Mutations in a minibinder against a Bacteroidales DUF3846 protein

The target is a DUF3846 domain-containing protein from Bacteroidales.

Target sequence: MNKEATIIYPDGREEKVSPANGNDFSLEEVQKIVGGYIEVVGLSDGNILVLNEEGKLYGLAENPKATSIAHEHNALFPHDYMVGNVLMCSSDMLK

Starting binder sequence: QRQYTLPEAVFRYLEGDEEAARQLRERFRRMLKEVVGMTDEEVERALTEEGFRALARAVEEAVERYGPYSSGYAGTLLAALRRLKEAVRR

Co-folded model of the target and the binder:
């Protein structure tokens, strides 16, 4: 059985993806999705958002959908925001 | 050896972790090239022991003042990178 995750793009598009092993993403897989070193933000429902740790430094585009999700879960300070490609998955899918 | 986040690497470097120092040096080299557009030669001149410590201190101070990954944190680190670039190009 292949577990599924969602890449949320800054333009609002969503893409379903699965880990290569069907269960959890390797660090390399996630780094390719987000384009660099990773930062993990925990949501209140057992999901996580994974994004580029250096995204603001690199000037990546704001991600309104991911930012809205994080705020709905009280996972960001009120004026904080997410940038770049954001991977949403269950917390057990990242080792 | 796992990859540290930038704040983790600074904390461990300050405790004497040589692998953390190595990871920091690689990350700072990449940032100087990719974020502020320095050449390989300029990076070599900038990333002396003094330059390295200045960047590590900037990360530490930014984490303490603004928290990691905030706009204030990113702005503080960017300013430090730019200062090294300006110093080398004088």
């Amino acid at each position: 059985m292949n577990k599924e995750a969602t890449i949320i793009y800054p333009d609002g598009r969503e893409e379903k993806v699965s880990p290569a092993n069907g269960n959890d993403f390797s660090l390399e897989e996630v780094q390719k999705i987000v384009g660099g070193y990773i930062e993990v933000v925990g949501l209140s429902d057992g999901n996580i958002l994974v994004l580029n740790e250096e995204g603001k430094l690199y000037g990546l585009a704001e991600n309104p959908k991911a930012t809205s999700i994080a705020h709905e879960h009280n996972a960001l300070f009120p004026h904080d925001y997410m940038v770049g490609n954001v991977l949403m998955c269950s917390s057990d899918m990242l080792k | 050896q796992r990859q540290y986040t930038l704040p983790e690497a600074v904390f461990r470097y300050l405790e004497g972790d040589e692998e953390a120092a190595r990871q920091l040096r690689e990350r700072f080299r990449r940032m100087l090239k990719e974020v502020v557009g320095m050449t390989d030669e300029e990076v070599e001149r900038a990333l002396t022991e003094e330059g390295f410590r200045a960047l590590a201190r900037a990360v530490e101070e930014a984490v303490e003042r603004y928290g990691p990954y905030s706009s204030g944190y990113a702005g503080t680190l960017l300013a430090a990178l730019r200062r090294l670039k300006e110093a080398v190009r004088r």

All complexes of target and binder described here are computed models, and the binding outcomes are predictions drawn from them, not measurements.

1. Problem: The starting binder is the first parent. What does Q3F/R27Q, in its opening loop and helix 2, do to binding? Solution: The mutant is predicted to bind far more weakly and is dropped. In the parent, Q3 lies against target L27 and Y37 and hydrogen bonds to target Q31, while R27 touches target Y37 and forms salt bridges with target E53 and E54. The mutant cannot be placed reliably on the target. Losing a positive charge beside these glutamates is a plausible cause, but the two mutations are not separated.

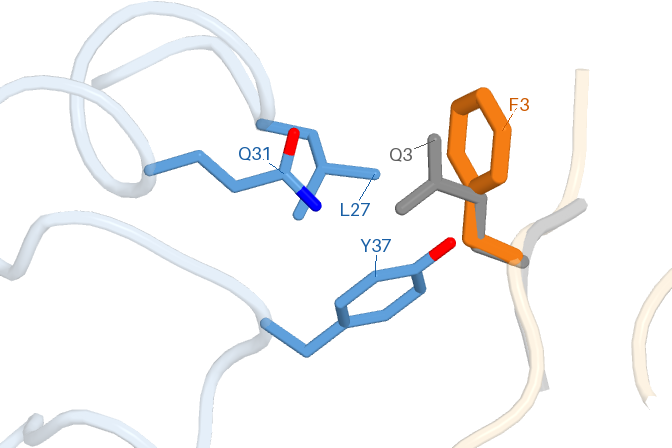
Binder mutation Q3F, with the old side chain in gray, the new one in orange, and target L27, Q31 and Y37 in blue. The close-ups each come from a single predicted structure, whose polar contacts are dashed; only those that persist from model to model count as bonds in the text.

2. Problem: How does L77F, in binder helix 5, compare with the parent? Solution: It is predicted to bind more weakly, so leucine stays. Either side chain touches target L57, but in the mutant, binder M31 and L81 lose contact with that residue, and binder S71 loses its hydrogen bond to target Y81. The bulkier ring may disturb the packing around it.

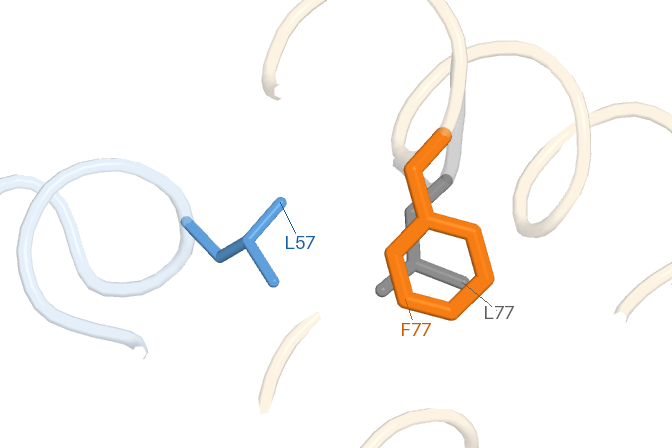
Binder mutation L77F beside target L57.

3. Problem: R27K/L78K places lysines in binder helices 2 and 5. What follows? Solution: Predicted binding is far weaker, and the parent stands. The mutant has no dependable bound arrangement. Lysine keeps the charge of R27 but may not reproduce its bridges to target E53 and E54, while L78K puts a charge where leucine rested on the nonpolar target L57. Either or both could be responsible.

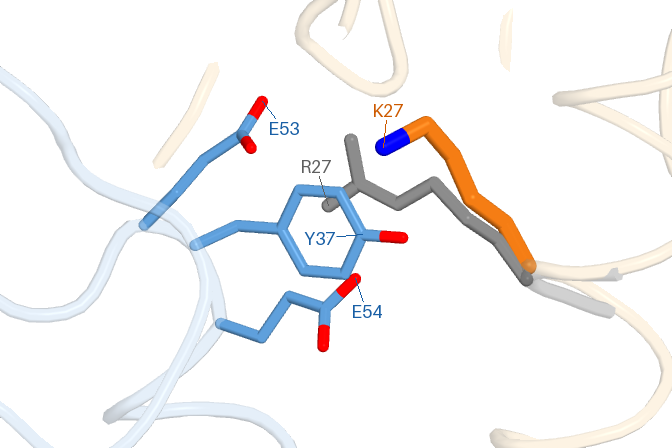
Binder mutation R27K near target Y37, E53 and E54.

4. Problem: L6V/V35L shortens a side chain in binder helix 1 and lengthens one in helix 2. What is the effect? Solution: This mutant is predicted to bind far more tightly and becomes the parent. Position 6 keeps its backbone hydrogen bond to target E53, and position 35 still meets target L57 and Y58. Binder A74 gains contact with target L57 as binder M31 and L81 lose it, and binder Y69 loses its hydrogen bond to target E53. The longer L35 may fit the hydrophobic patch better, though neither mutation can be credited alone.

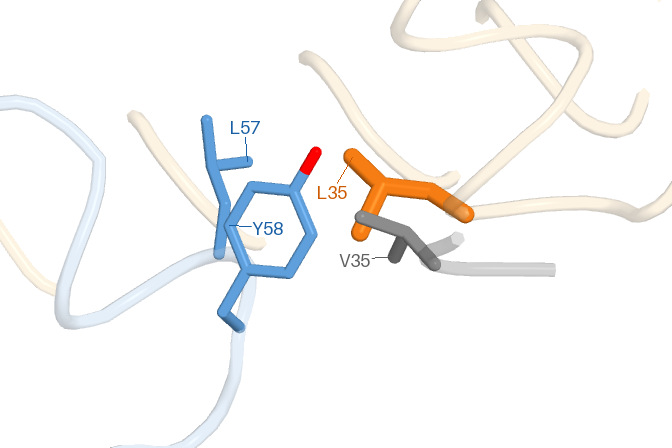
Binder mutation V35L beside target L57 and Y58.

5. Problem: What happens when S70W/S71M replaces two serines where a binder loop enters helix 5? Solution: The pair is predicted to bind far more weakly and is not kept. In the parent, S70 only grazes target K56, and S71 hydrogen bonds to target Y81. Now W70 lies against target E39, L51 and M82, and M71 against target E53 and K56. Binder M31 regains target L57 and binder Y73 hydrogen bonds to target E53, but binder Y69 loses its packing with target E53 and its backbone hydrogen bond to target K56. The added bulk seems to displace the loop.

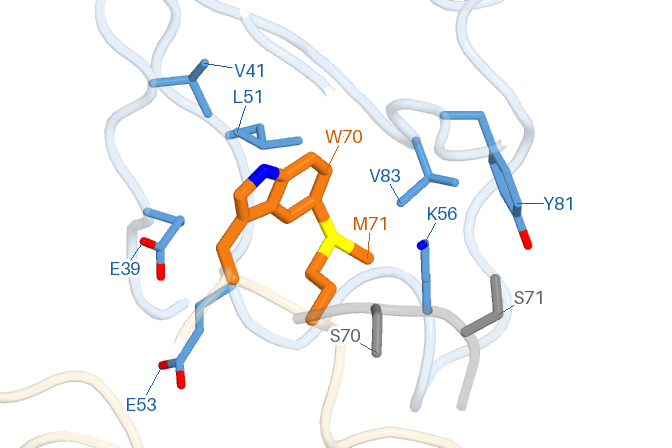
Binder mutations S70W/S71M among target residues including E39, L51, E53, K56 and Y81.

6. Problem: How does the binder respond to L35R in helix 2? Solution: It is predicted to bind far more weakly, and L35 is retained. Leucine sits against target L57 and Y58, whereas arginine yields no trustworthy complex. A charged group is probably costly to bury against this largely nonpolar surface.

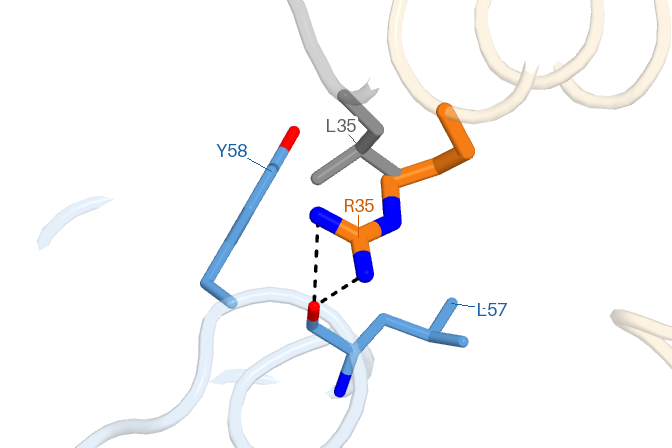
Binder mutation L35R with target L57 and Y58.

7. Problem: E34M exchanges an acidic side chain in binder helix 2 for a nonpolar one. How does it fare? Solution: Far weaker binding is predicted, so the parent is unchanged. E34 both rests against target Y58 and hydrogen bonds to it. The mutant's placement is uncertain, but methionine is a poor hydrogen bond acceptor, which suggests that the polar link matters.

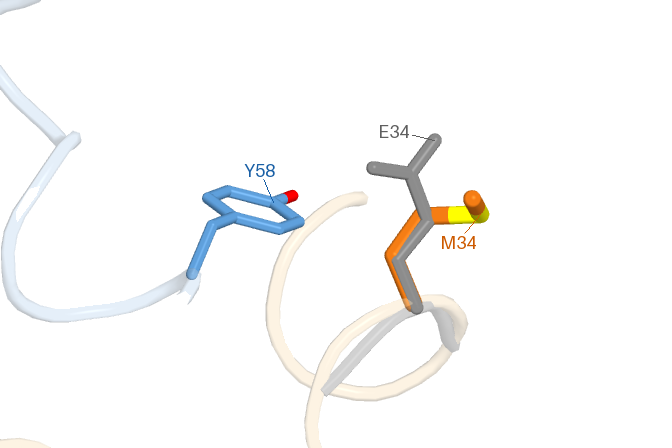
Binder mutation E34M next to target Y58.

8. Problem: What does S71Y do at the start of binder helix 5? Solution: The mutant is predicted to bind about as tightly as the parent, which stays. Serine's hydrogen bond to target Y81 gives way to tyrosine's contact with target K56 and hydrogen bond to target E62. Binder R30 also switches from packing against target Y37 to hydrogen bonding with it. The exchanges appear to cancel, and a large side chain can evidently fit at position 71.

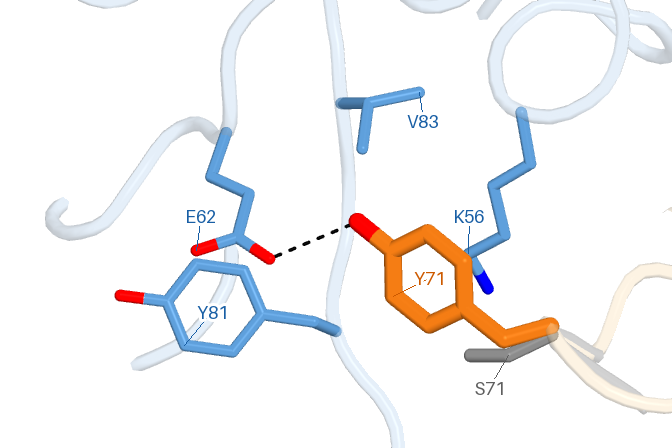
Binder mutation S71Y with target K56, E62, Y81 and V83.

9. Problem: T5Q/R30M alters the binder's opening loop and helix 2. What is the result? Solution: Predicted binding falls sharply, and both mutations are discarded. In the parent, T5 touches target E53 and R30 touches target Y37. No reliable complex emerges for the mutant. Glutamine may fit poorly in threonine's place, or the lost positive charge may matter near an acidic surface, but the cause is unresolved.

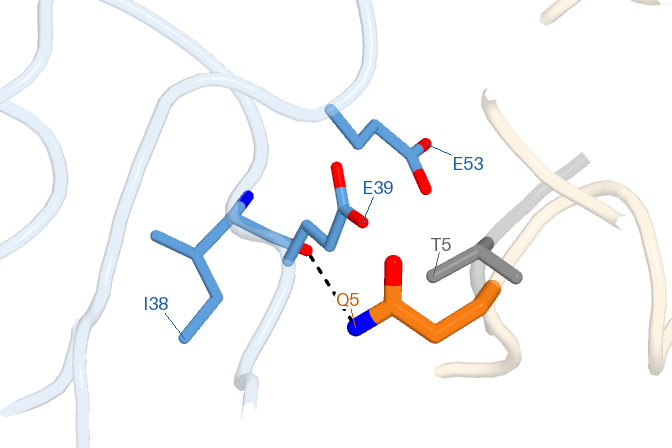
Binder mutation T5Q near target I38, E39 and E53.

10. Problem: L35Y brings an aromatic ring into binder helix 2. How does binding respond? Solution: The mutant is predicted to bind far more weakly, so leucine remains. L35 meets target L57 and Y58, while the contacts of Y35 cannot be assigned with confidence. Tyrosine may be too large, or too polar at its tip, for the space leucine fills.

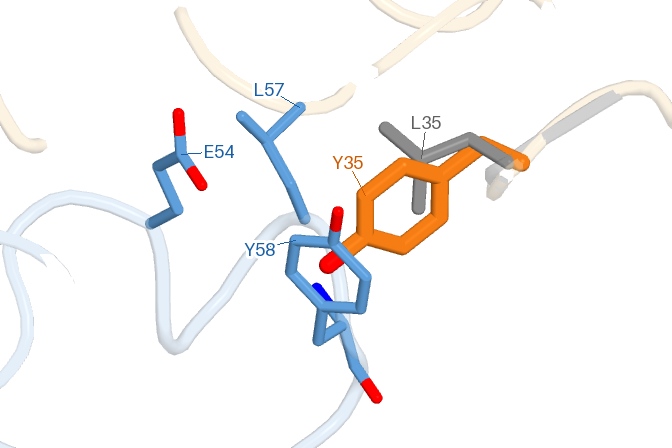
Binder mutation L35Y with target E54, L57 and Y58.

11. Problem: What is the effect of Q3L in the binder's opening loop? Solution: Predicted binding is essentially unchanged, and Q3 is kept. Leucine gives up the hydrogen bond to target Q31 but still touches target Y37. That bond therefore looks dispensable, which hints, without proving it, that R27Q was the more damaging part of Q3F/R27Q.

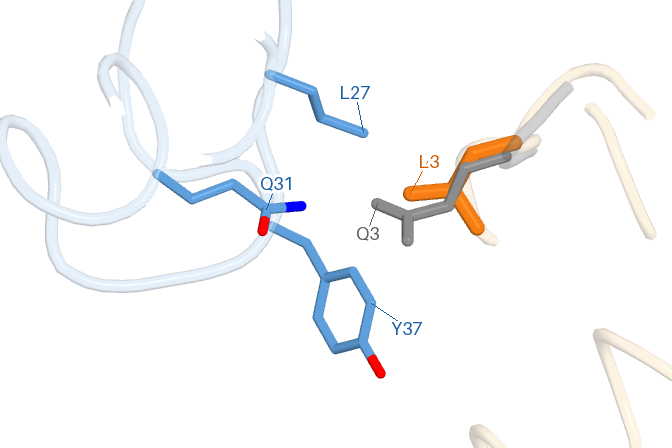
Binder mutation Q3L near target L27, Q31 and Y37.

12. Problem: Y69F removes a hydroxyl from the binder loop before helix 5. What comes of it? Solution: The mutant is predicted to bind more tightly and takes over as parent. Both rings lie against target E39 and E53, and the backbone hydrogen bond to target K56 persists, so the contacts do not explain the gain. The hydroxyl may have been partly buried without a partner, since Y69 had already lost its hydrogen bond to target E53.

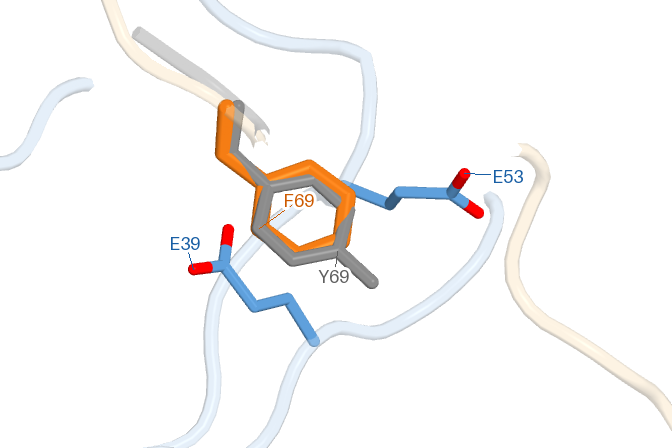
Binder mutation Y69F beside target E39 and E53.

13. Problem: S70T adds a methyl group in the same binder loop. How does it compare? Solution: Tighter binding is predicted, and this mutant is the new parent. Serine brushes target K56 and D80, and threonine adds an equally light touch on target F77. Binder S71 now packs against target Y81 instead of hydrogen bonding to it. These small shifts offer little explanation, though the branched threonine may steady the loop.

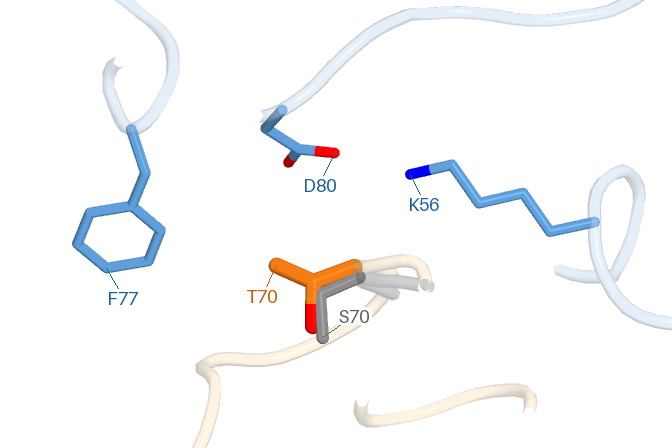
Binder mutation S70T with target K56, F77 and D80.

14. Problem: What happens when F69R puts a positive charge in this binder loop? Solution: The mutant is predicted to bind far more weakly, so F69 stays. Arginine keeps the contact with target E39 and the backbone hydrogen bond to target K56, and it adds a salt bridge to that glutamate. However, it loses the ring's packing against target E53. The new charge pair apparently cannot replace a well-seated aromatic ring.

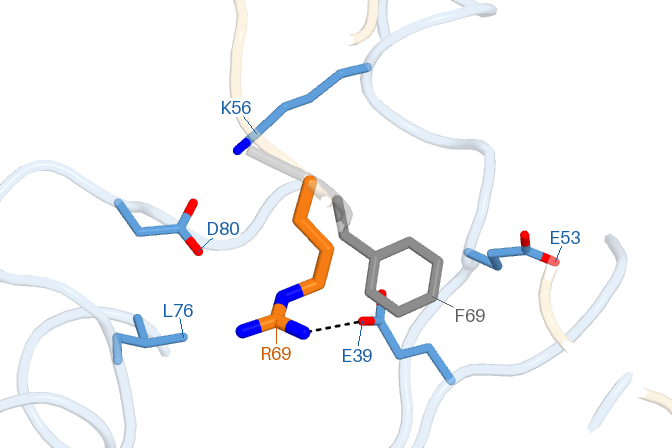
Binder mutation F69R among target E39, E53, K56, L76 and D80.

15. Problem: Q1L/L77Q changes the binder's first residue and helix 5. How does the pair fare? Solution: It is predicted to bind more weakly and is set aside. Position 1 makes no lasting contact with the target in either form. Q77 still touches target L57, and binder S71 returns from packing against target Y81 to hydrogen bonding with it. A polar amide against the target leucine is the likelier cause, although L77Q is not tested alone.

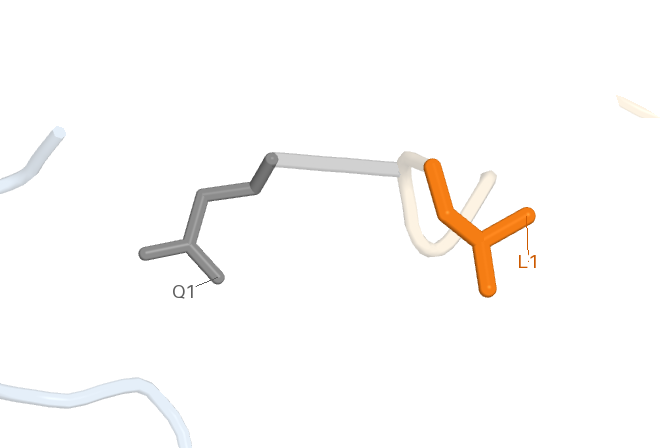
Binder mutation Q1L, with no target residue near enough to draw.

16. Problem: What does T70H do in the binder loop before helix 5? Solution: The mutant is predicted to bind far more weakly, and threonine is kept. T70 only skims target K56, F77 and D80, whereas histidine presses on target K56 and hydrogen bonds to target E39. Binder M31 gains contact with target L57 and binder Y73 hydrogen bonds to target E53, but binder F69 loses target E53 and binder L78 loses target L57. The resemblance to S70W/S71M suggests that a large residue at position 70 shifts the binder away from more useful contacts.

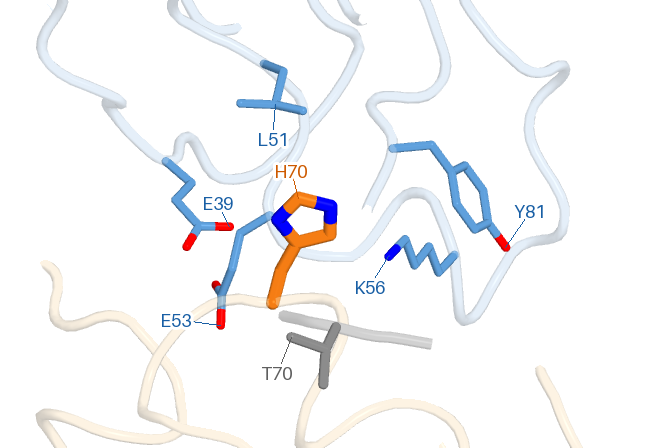
Binder mutation T70H among target E39, L51, E53, K56 and Y81.

The best design carries L6V/V35L/Y69F/S70T. It is predicted to bind far more tightly than the starting binder, and its interface is modeled with confidence.

Final binder sequence: QRQYTVPEAVFRYLEGDEEAARQLRERFRRMLKELVGMTDEEVERALTEEGFRALARAVEEAVERYGPFTSGYAGTLLAALRRLKEAVRR

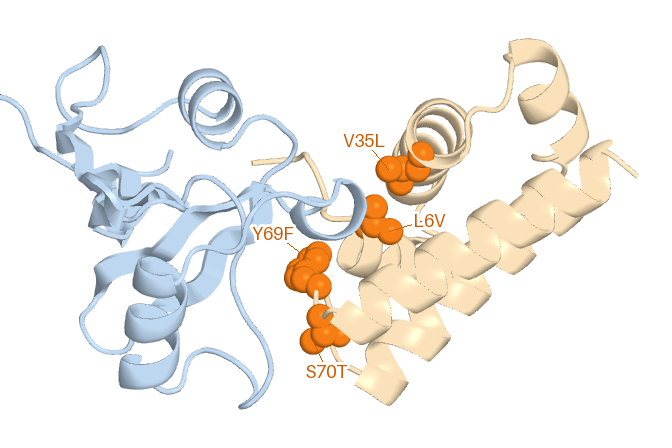
The whole final complex, with the target in pale blue, the binder in pale orange, and the side chains changed by L6V/V35L/Y69F/S70T as orange spheres.

The predictions favor a binder that covers target L57 and Y58 with aliphatic side chains of modest size. Binder L35 meets both, while A74, L77 and L78 gather around the target leucine and E34 hydrogen bonds to the target tyrosine. Arginine or tyrosine at binder position 35, methionine at 34 and phenylalanine at 77 are disfavored. Polar or charged residues at 77 and 78 also look risky, though that evidence comes from double mutants.

Across target E39, E53 and E54, the predictions favor shape as well as charge. Binder R27 bridges target E53 and E54 and seems worth keeping, although it is never changed alone. Binder T5, M31 and the backbone of V6 support the same patch. Binder position 69 does best with phenylalanine and position 70 with a small threonine, while arginine at 69 and bulky rings at 70 are best avoided even though they make new contacts. Binder positions 3 and 71 appear more forgiving, accepting leucine and tyrosine respectively with little predicted change.